# Designing a minibinder for a Pseudomonas RNase A-like domain

The target is an RNase A-like domain-containing protein from Pseudomonas, possibly just one domain of it.

Target sequence: MIEKHIGRTDAQLAQRLDAEPHIPAASTFPDRSTAELSAARALAANERRIEKFLAGKKEKTTIRHTFTQPVGTSLLNGRTDYLPASKVLLVLKKDQQKPMGYFLLTGFPEV

Starting binder: MTFRGQFRRFLEDFRRLIRELRALGRILNPDEIREFKRFMEILWQWLAVLGADPDLLDDVANATSEFPEDDQRKQEEIMQYMEDLVNENLRALD

The predicted pose of the binder on its target:
């Protein structure tokens, strides 16, 4: 799932919006290392929310983190300019077979 | 078309779909369920890009996952919730 948000070129972002004309944006981290670091930082910054999620009944939860520098690039539907993205959004899904009680379902950079 | 214009068009399309599906007066078939879930997933993405509260994003994501194959009352509850959310966002764009 996260793979479609790693290392994508500008042309690939545009192609995704051509193929999926109803979605709001296509975004990418520049490489896997940036994606992994961004995800690790976002998880660390949201420990209380994750604890509440694991104790509650929801199957999925969203967390976000904002960095002081861009962690990726986004193309908004209807635009031709590629924007720096300094936020990351992660979706976590419960899985009691995982050591942490969840896994990363998806994640992508946000403007 | 502008980013805001794209969102308005999506919301109008989704509202039309919801009204058509609710007018059927029956449990949705697998194709109808698949189409409705796709629109809910796209709504989730729009709300995410627009900076919606994570709790709202969770509500939309979990409603999508919980949309039943065999419970007309629950289907109607979720369709009503989505129609209300769509209408709220259309009003915010006006």
């Amino acid at each position: 799932m996260i793979e479609k948000h790693i290392g994508r070129t500008d042309a690939q972002l545009a192609q995704r919006l051509d193929a999926e004309p109803h979605i709001p944006a296509a975004s990418t981290f520049p490489d896997r290392s940036t994606a992994e670091l961004s995800a690790a930082r976002a998880l660390a910054a949201n420990e209380r929310r994750i604890e509440k999620f694991l104790a509650g009944k929801k199957e999925k939860t969203t967390i976000r983190h904002t960095f002081t520098q861009p962690v990726g690039t986004s193309l908004l539907n209807g635009r031709t300019d590629y924007l720096p993205a300094s936020k990351v959004l992660l979706v976590l899904k419960k899985d009691q077979q995982k050591p942490m009680g969840y896994f990363l379902l998806t994640g992508f950079p946000e403007v | 078309m502008t980013f805001r214009g794209q969102f308005r068009r999506f919301l109008e399309d989704f509202r039309r779909l919801i009204r058509e599906l609710r007018a059927l007066g029956r449990i949705l078939n697998p194709d109808e369920i698949r189409e409705f879930k796709r629109f809910m997933e796209i709504l989730w993405q729009w709300l995410a890009v627009l900076g919606a509260d994570p709790d709202l994003l969770d509500d939309v994501a979990n409603a999508t996952s919980e949309f039943p194959e065999d419970d007309q009352r629950k289907q109607e509850e979720i369709m009503q919730y989505m129609e209300d959310l769509v209408n709220e966002n259309l009003r915010a764009l006006d």

All structures and changes in binding described here are computed predictions, not measurements.

## A52E and L57I

What happens with A52E in a binder loop and L57I in its third helix?

Result: The pair is predicted to be neutral, so the starting binder remains the working design. Position 52 loses its backbone hydrogen bond to target R64, and I57 only grazes target T62, which leucine rested against. New contacts from binder D13 and F39 to target H22 may compensate.

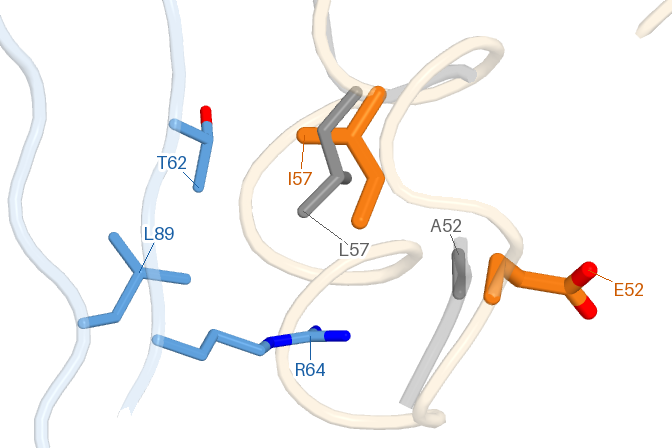
A52E and L57I near target T62, R64 and L89, with old side chains gray, new ones orange and target residues blue. Throughout, dashed lines are the polar contacts of just the one model drawn; the text follows the consensus of the predictions, so the two can differ.

## A48S and P54L

How does the binder fare with A48S in its second helix and P54L in its third?

Result: This design ranks higher and becomes the working design. Serine's hydroxyl allows a hydrogen bond to target E110, replacing alanine's backbone bond to target R64. Proline hardly reached the target, whereas L54 lies against its R49, T62 and R64 and forms a backbone hydrogen bond to R49. Either substitution, or both, could account for the gain.

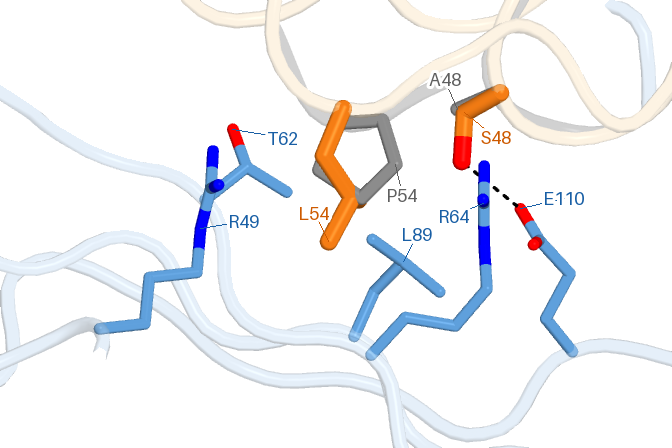
A48S and P54L with target R49, T62, R64 and E110.

## S48T and L54Q

What if those positions take S48T and L54Q instead?

Result: The design ranks far lower and is set aside. T48 contacts target R64 and L89 but loses the hydrogen bond to E110, and neighboring binder V49 also lets go of E110. Q54 stays against target R49 and R64, exchanging the bond to R49 for one to the T62 backbone. Losing E110 is a plausible cause, though the substitutions are not separated here.

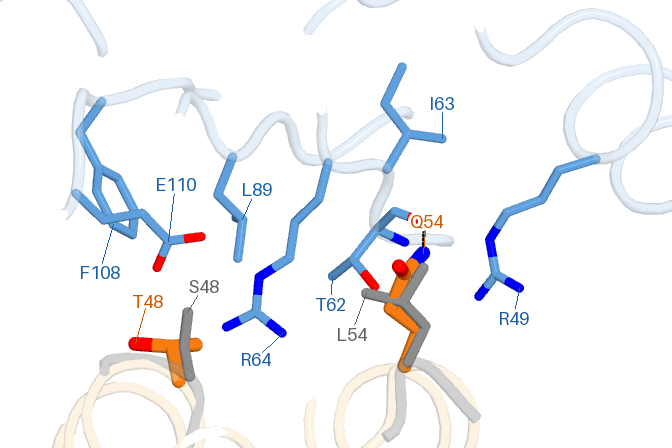
S48T and L54Q with target R49, T62, R64, L89 and E110.

## W44F

What does W44F do in the binder's second helix?

Result: It is predicted to be neutral, and W44 stays. Both rings touch target T62 and V91, with phenylalanine meeting L89 in place of F108. This largely nonpolar strand surface seems to accept either aromatic residue.

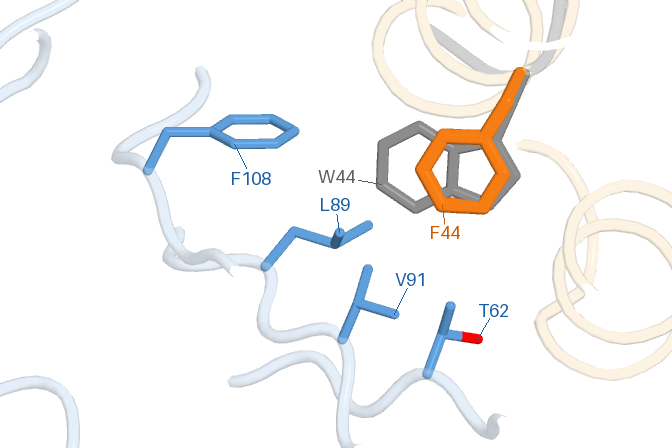
W44F with target T62, L89, V91 and F108.

## L54Q and D58T

How do L54Q and D58T combine in the third helix?

Result: The design is far inferior by the score and is dropped. Q54 again bonds to target T62 in place of R49. T58 retains contact with target T61 and hydrogen bonds to T62, but being uncharged, it cannot keep aspartate's salt bridges to target R49 and K58. That loss may contribute, as may the lost contacts between binder F10 and D13 and target H22.

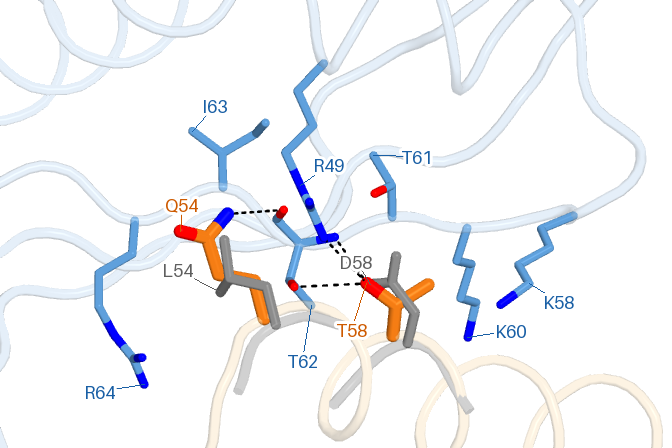
L54Q and D58T with target R49, K58, T61, T62 and R64.

## T2S

What follows from T2S, in the binder's N-terminal loop?

Result: The ranking is essentially unchanged, and T2 stays. Neither residue makes lasting contact with the target, so removing a methyl group probably matters little.

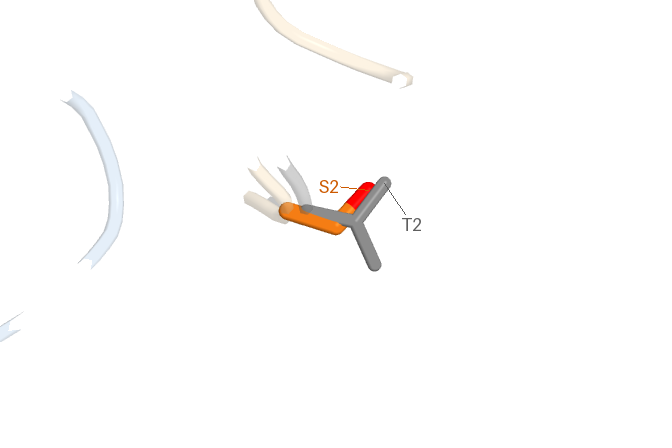
T2S, with no target residue near enough to be drawn.

## Q6T and L54Q

What about Q6T in the first helix together with L54Q?

Result: The pair is predicted to be neutral and is not adopted. T6 touches target N77 as glutamine did, while Q54 lies against target R49 and R64 and bonds to the T62 backbone. Since L54Q is tolerated here, S48T and D58T become the likelier causes of the earlier large drops, unless Q6T masks a cost.

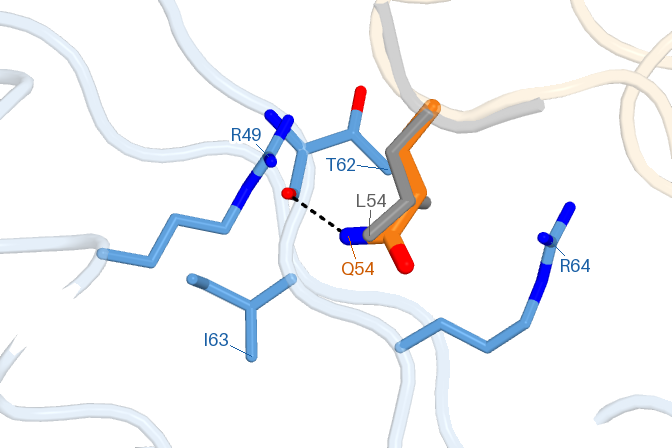
L54Q with target R49, T62 and R64.

## I42M and A52W

What is the effect of I42M in the second helix with A52W in the following loop?

Result: The design ranks lower and is discarded. M42 keeps isoleucine's contacts with target H22 and I23. W52 loses the backbone bond to target R64, and binder L57 leaves target T62. The earlier A52E design lost that bond without penalty, so tryptophan's bulk or methionine's flexibility may be the better explanation.

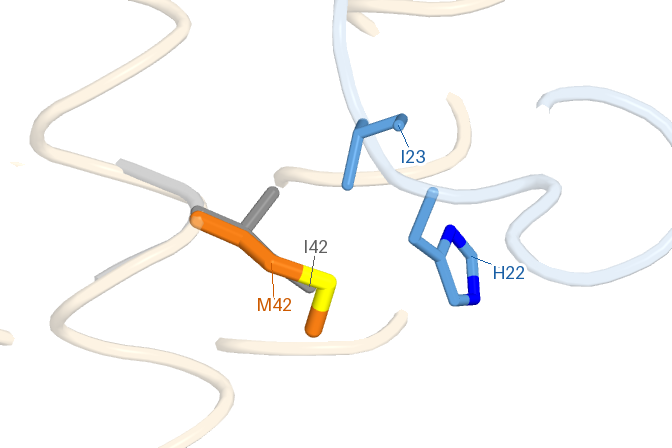
I42M with target H22 and I23.

## W46F and N62Q

How does the binder respond to W46F in the second helix and N62Q in the third?

Result: The pair is predicted to be strongly deleterious and is not kept. Tryptophan hydrogen-bonded to the backbone of target H22 and covered I23 and P24, while phenylalanine touches only P24. Q62 loses asparagine's bonds to the backbone of target E59 and K60. Binder F10 and D13 also leave H22, so this design alone cannot locate the cause.

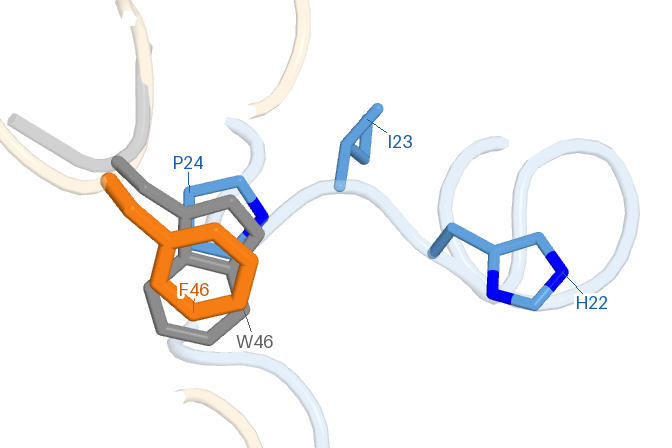
W46F with target H22, I23 and P24.

## Q6A

What does Q6A do in the first helix?

Result: It is superior by the score and joins A48S and P54L in the working design. Alanine touches target N77 just as glutamine did, so the contacts do not explain the gain. Alanine's strong preference for helices may help.

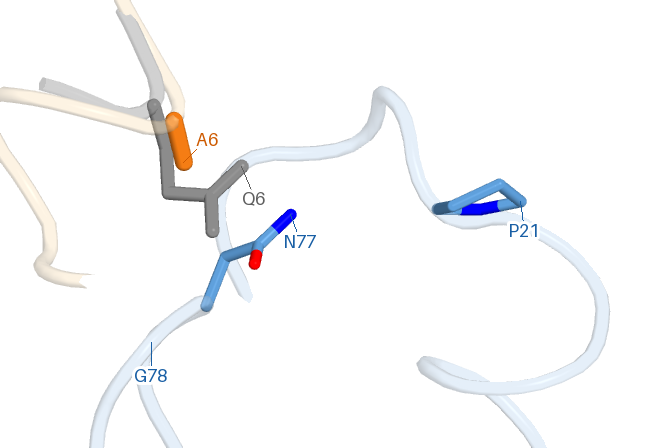
Q6A with target P21, N77 and G78.

## F3I

What happens with F3I, near the start of the first helix?

Result: The design ranks lower, so F3 stays. Phenylalanine spans target P24 and L76, but isoleucine leaves both and touches N77. The shorter, branched side chain appears unable to bridge those nonpolar residues.

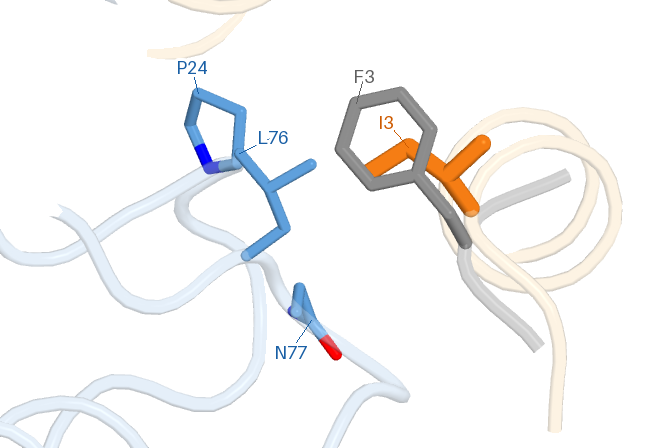
F3I with target P24, L76 and N77.

## F10Y and D55N

How does F10Y in the first helix fare with D55N in the third?

Result: The design ranks about level with the working design, which is unchanged. Y10 preserves the ring contact with target H22. Uncharged N55 gives up aspartate's salt bridges to target R49 and K58. These may be dispensable while binder D58 is there to pair with the same residues, although F10Y could be offsetting a loss.

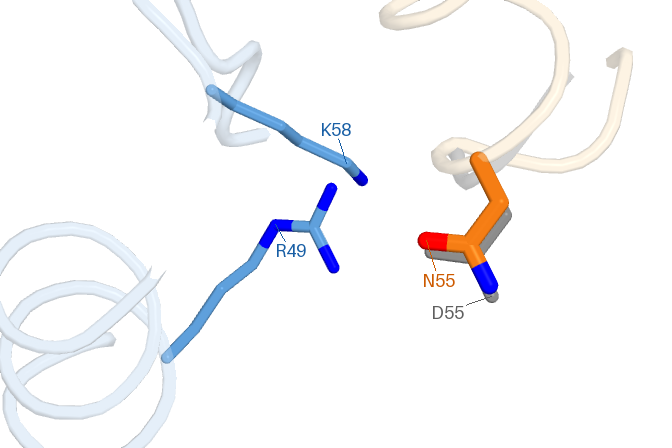
D55N with target R49 and K58.

## W46F

What does W46F do by itself?

Result: It ranks far lower, and W46 stays. Phenylalanine reaches both target I23 and P24 this time, but lacks the ring NH that bonds to the H22 backbone. Binder D13 also loses its hydrogen bond to H22. Nonpolar contact alone seems insufficient here, and this substitution could account for the large drop seen with N62Q.

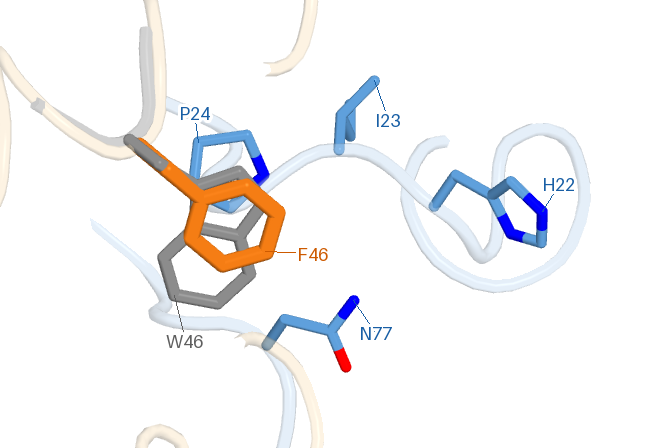
W46F with target H22, I23 and P24.

## N62D

What comes of N62D in the third helix?

Result: It is predicted to be neutral and is not carried forward. Aspartate trades the hydrogen bonds to the backbone of target E59 and K60 for a salt bridge with target K58, apparently an even exchange.

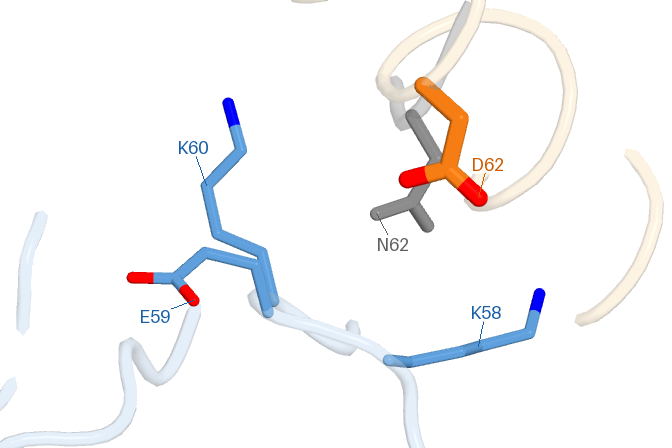
N62D with target K58, E59 and K60.

## T2H and F3L

How do T2H and F3L affect the binder near its N-terminus?

Result: The design is inferior by the score and is set aside. H2 makes no lasting contact where threonine only brushed target N77 and G78. L3 keeps target L76 but loses P24. F3I lost P24 too, which suggests that the missing ring is responsible, though T2H may contribute.

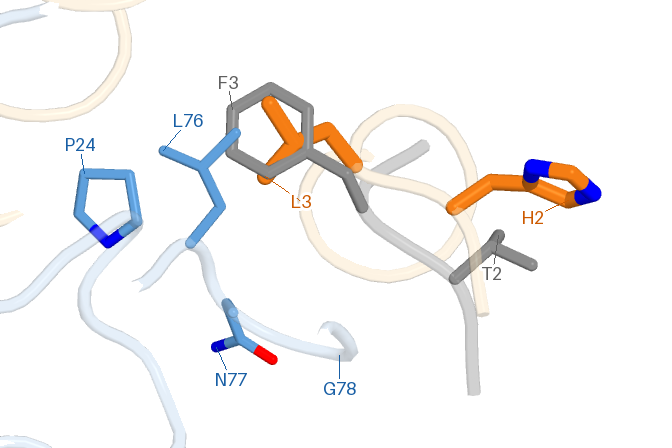
T2H and F3L with target P24, L76, N77 and G78.

## I42V

What does I42V do in the second helix?

Result: The ranking holds about steady, and I42 is retained. Valine still meets target H22 and I23, so isoleucine's extra carbon seems to add little.

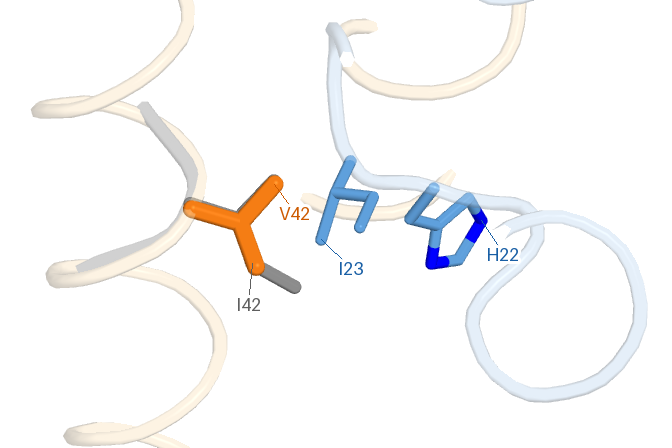
I42V with target H22 and I23.

## F10W

What happens with F10W in the first helix?

Result: It is predicted to be deleterious, so F10 stays. Tryptophan still touches target H22, but binder D13 loses its hold on that histidine and binder A6 leaves target N77. The larger ring may disturb how this helix sits, whereas tyrosine left those contacts intact.

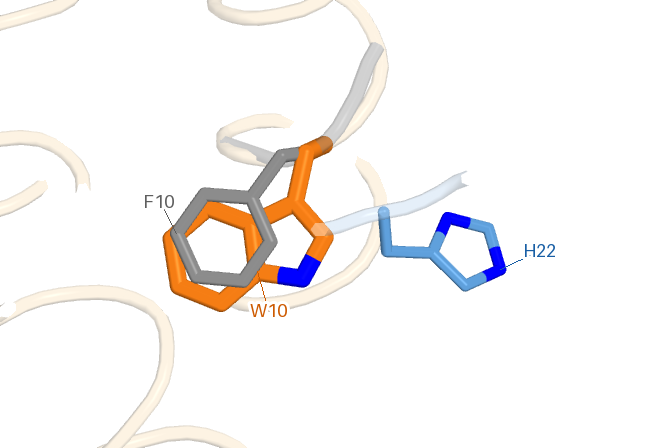
F10W beside target H22.

## R38K and N62Q

What is the effect of R38K in the second helix with N62Q in the third?

Result: The design ranks about the same and is not adopted. K38 loses arginine's salt bridge to target E20, Q62 loses the bonds to the backbone of target E59 and K60, and binder S65 releases K60. These polar contacts appear to contribute little, perhaps because water can replace them.

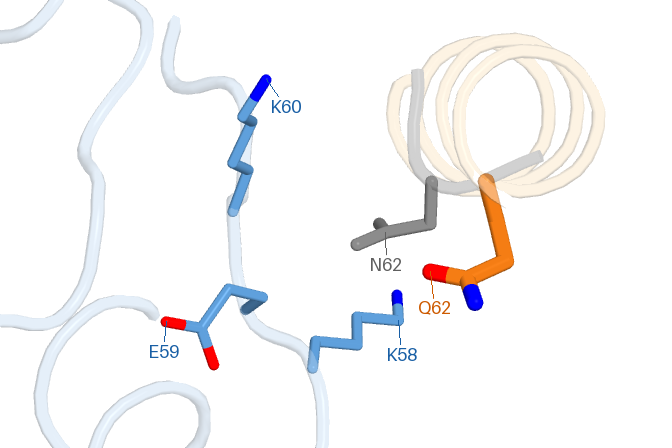
N62Q with target K58, E59 and K60.

## The final design

The best design carries Q6A, A48S and P54L. It ranks far higher than the starting binder, and its interface is predicted with confidence.

Final sequence: MTFRGAFRRFLEDFRRLIRELRALGRILNPDEIREFKRFMEILWQWLSVLGADLDLLDDVANATSEFPEDDQRKQEEIMQYMEDLVNENLRALD

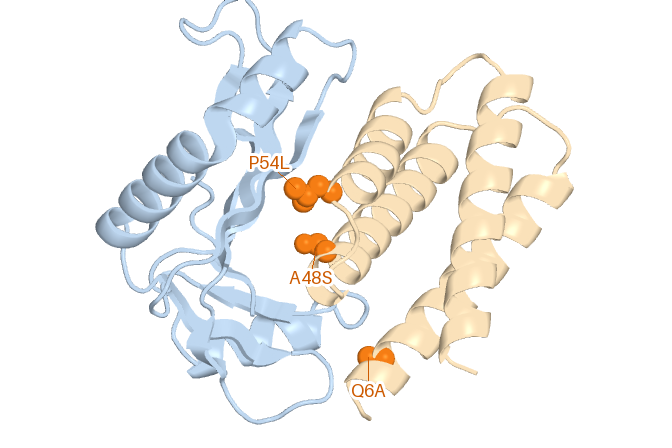
The whole complex, with the target pale blue, the binder pale orange and the side chains changed from the start as orange spheres.

## What this target wants from a binder

At the target's H22–P24 loop, the predictions most clearly favor binder W46, which combines nonpolar contact with a hydrogen bond to the target backbone. Around it they favor F3 spanning target P24 and L76, phenylalanine or tyrosine at binder position 10, isoleucine or valine at 42, and alanine at 6.

Along the target's strands, they favor tryptophan or phenylalanine at binder position 44 and the pair S48 and L54, with serine bonding to target E110 and leucine against target R49, T62 and R64. A negative charge at binder position 58, facing target R49 and K58, also looks valuable, though it was never changed alone. The polar contacts of binder positions 38, 55 and 62 appear more negotiable.

The predictions argue against phenylalanine at 46, aliphatic replacements for F3 and tryptophan at 10. Threonine at 48 or 58 and the I42M and A52W pair also look best avoided, on evidence from combined substitutions only.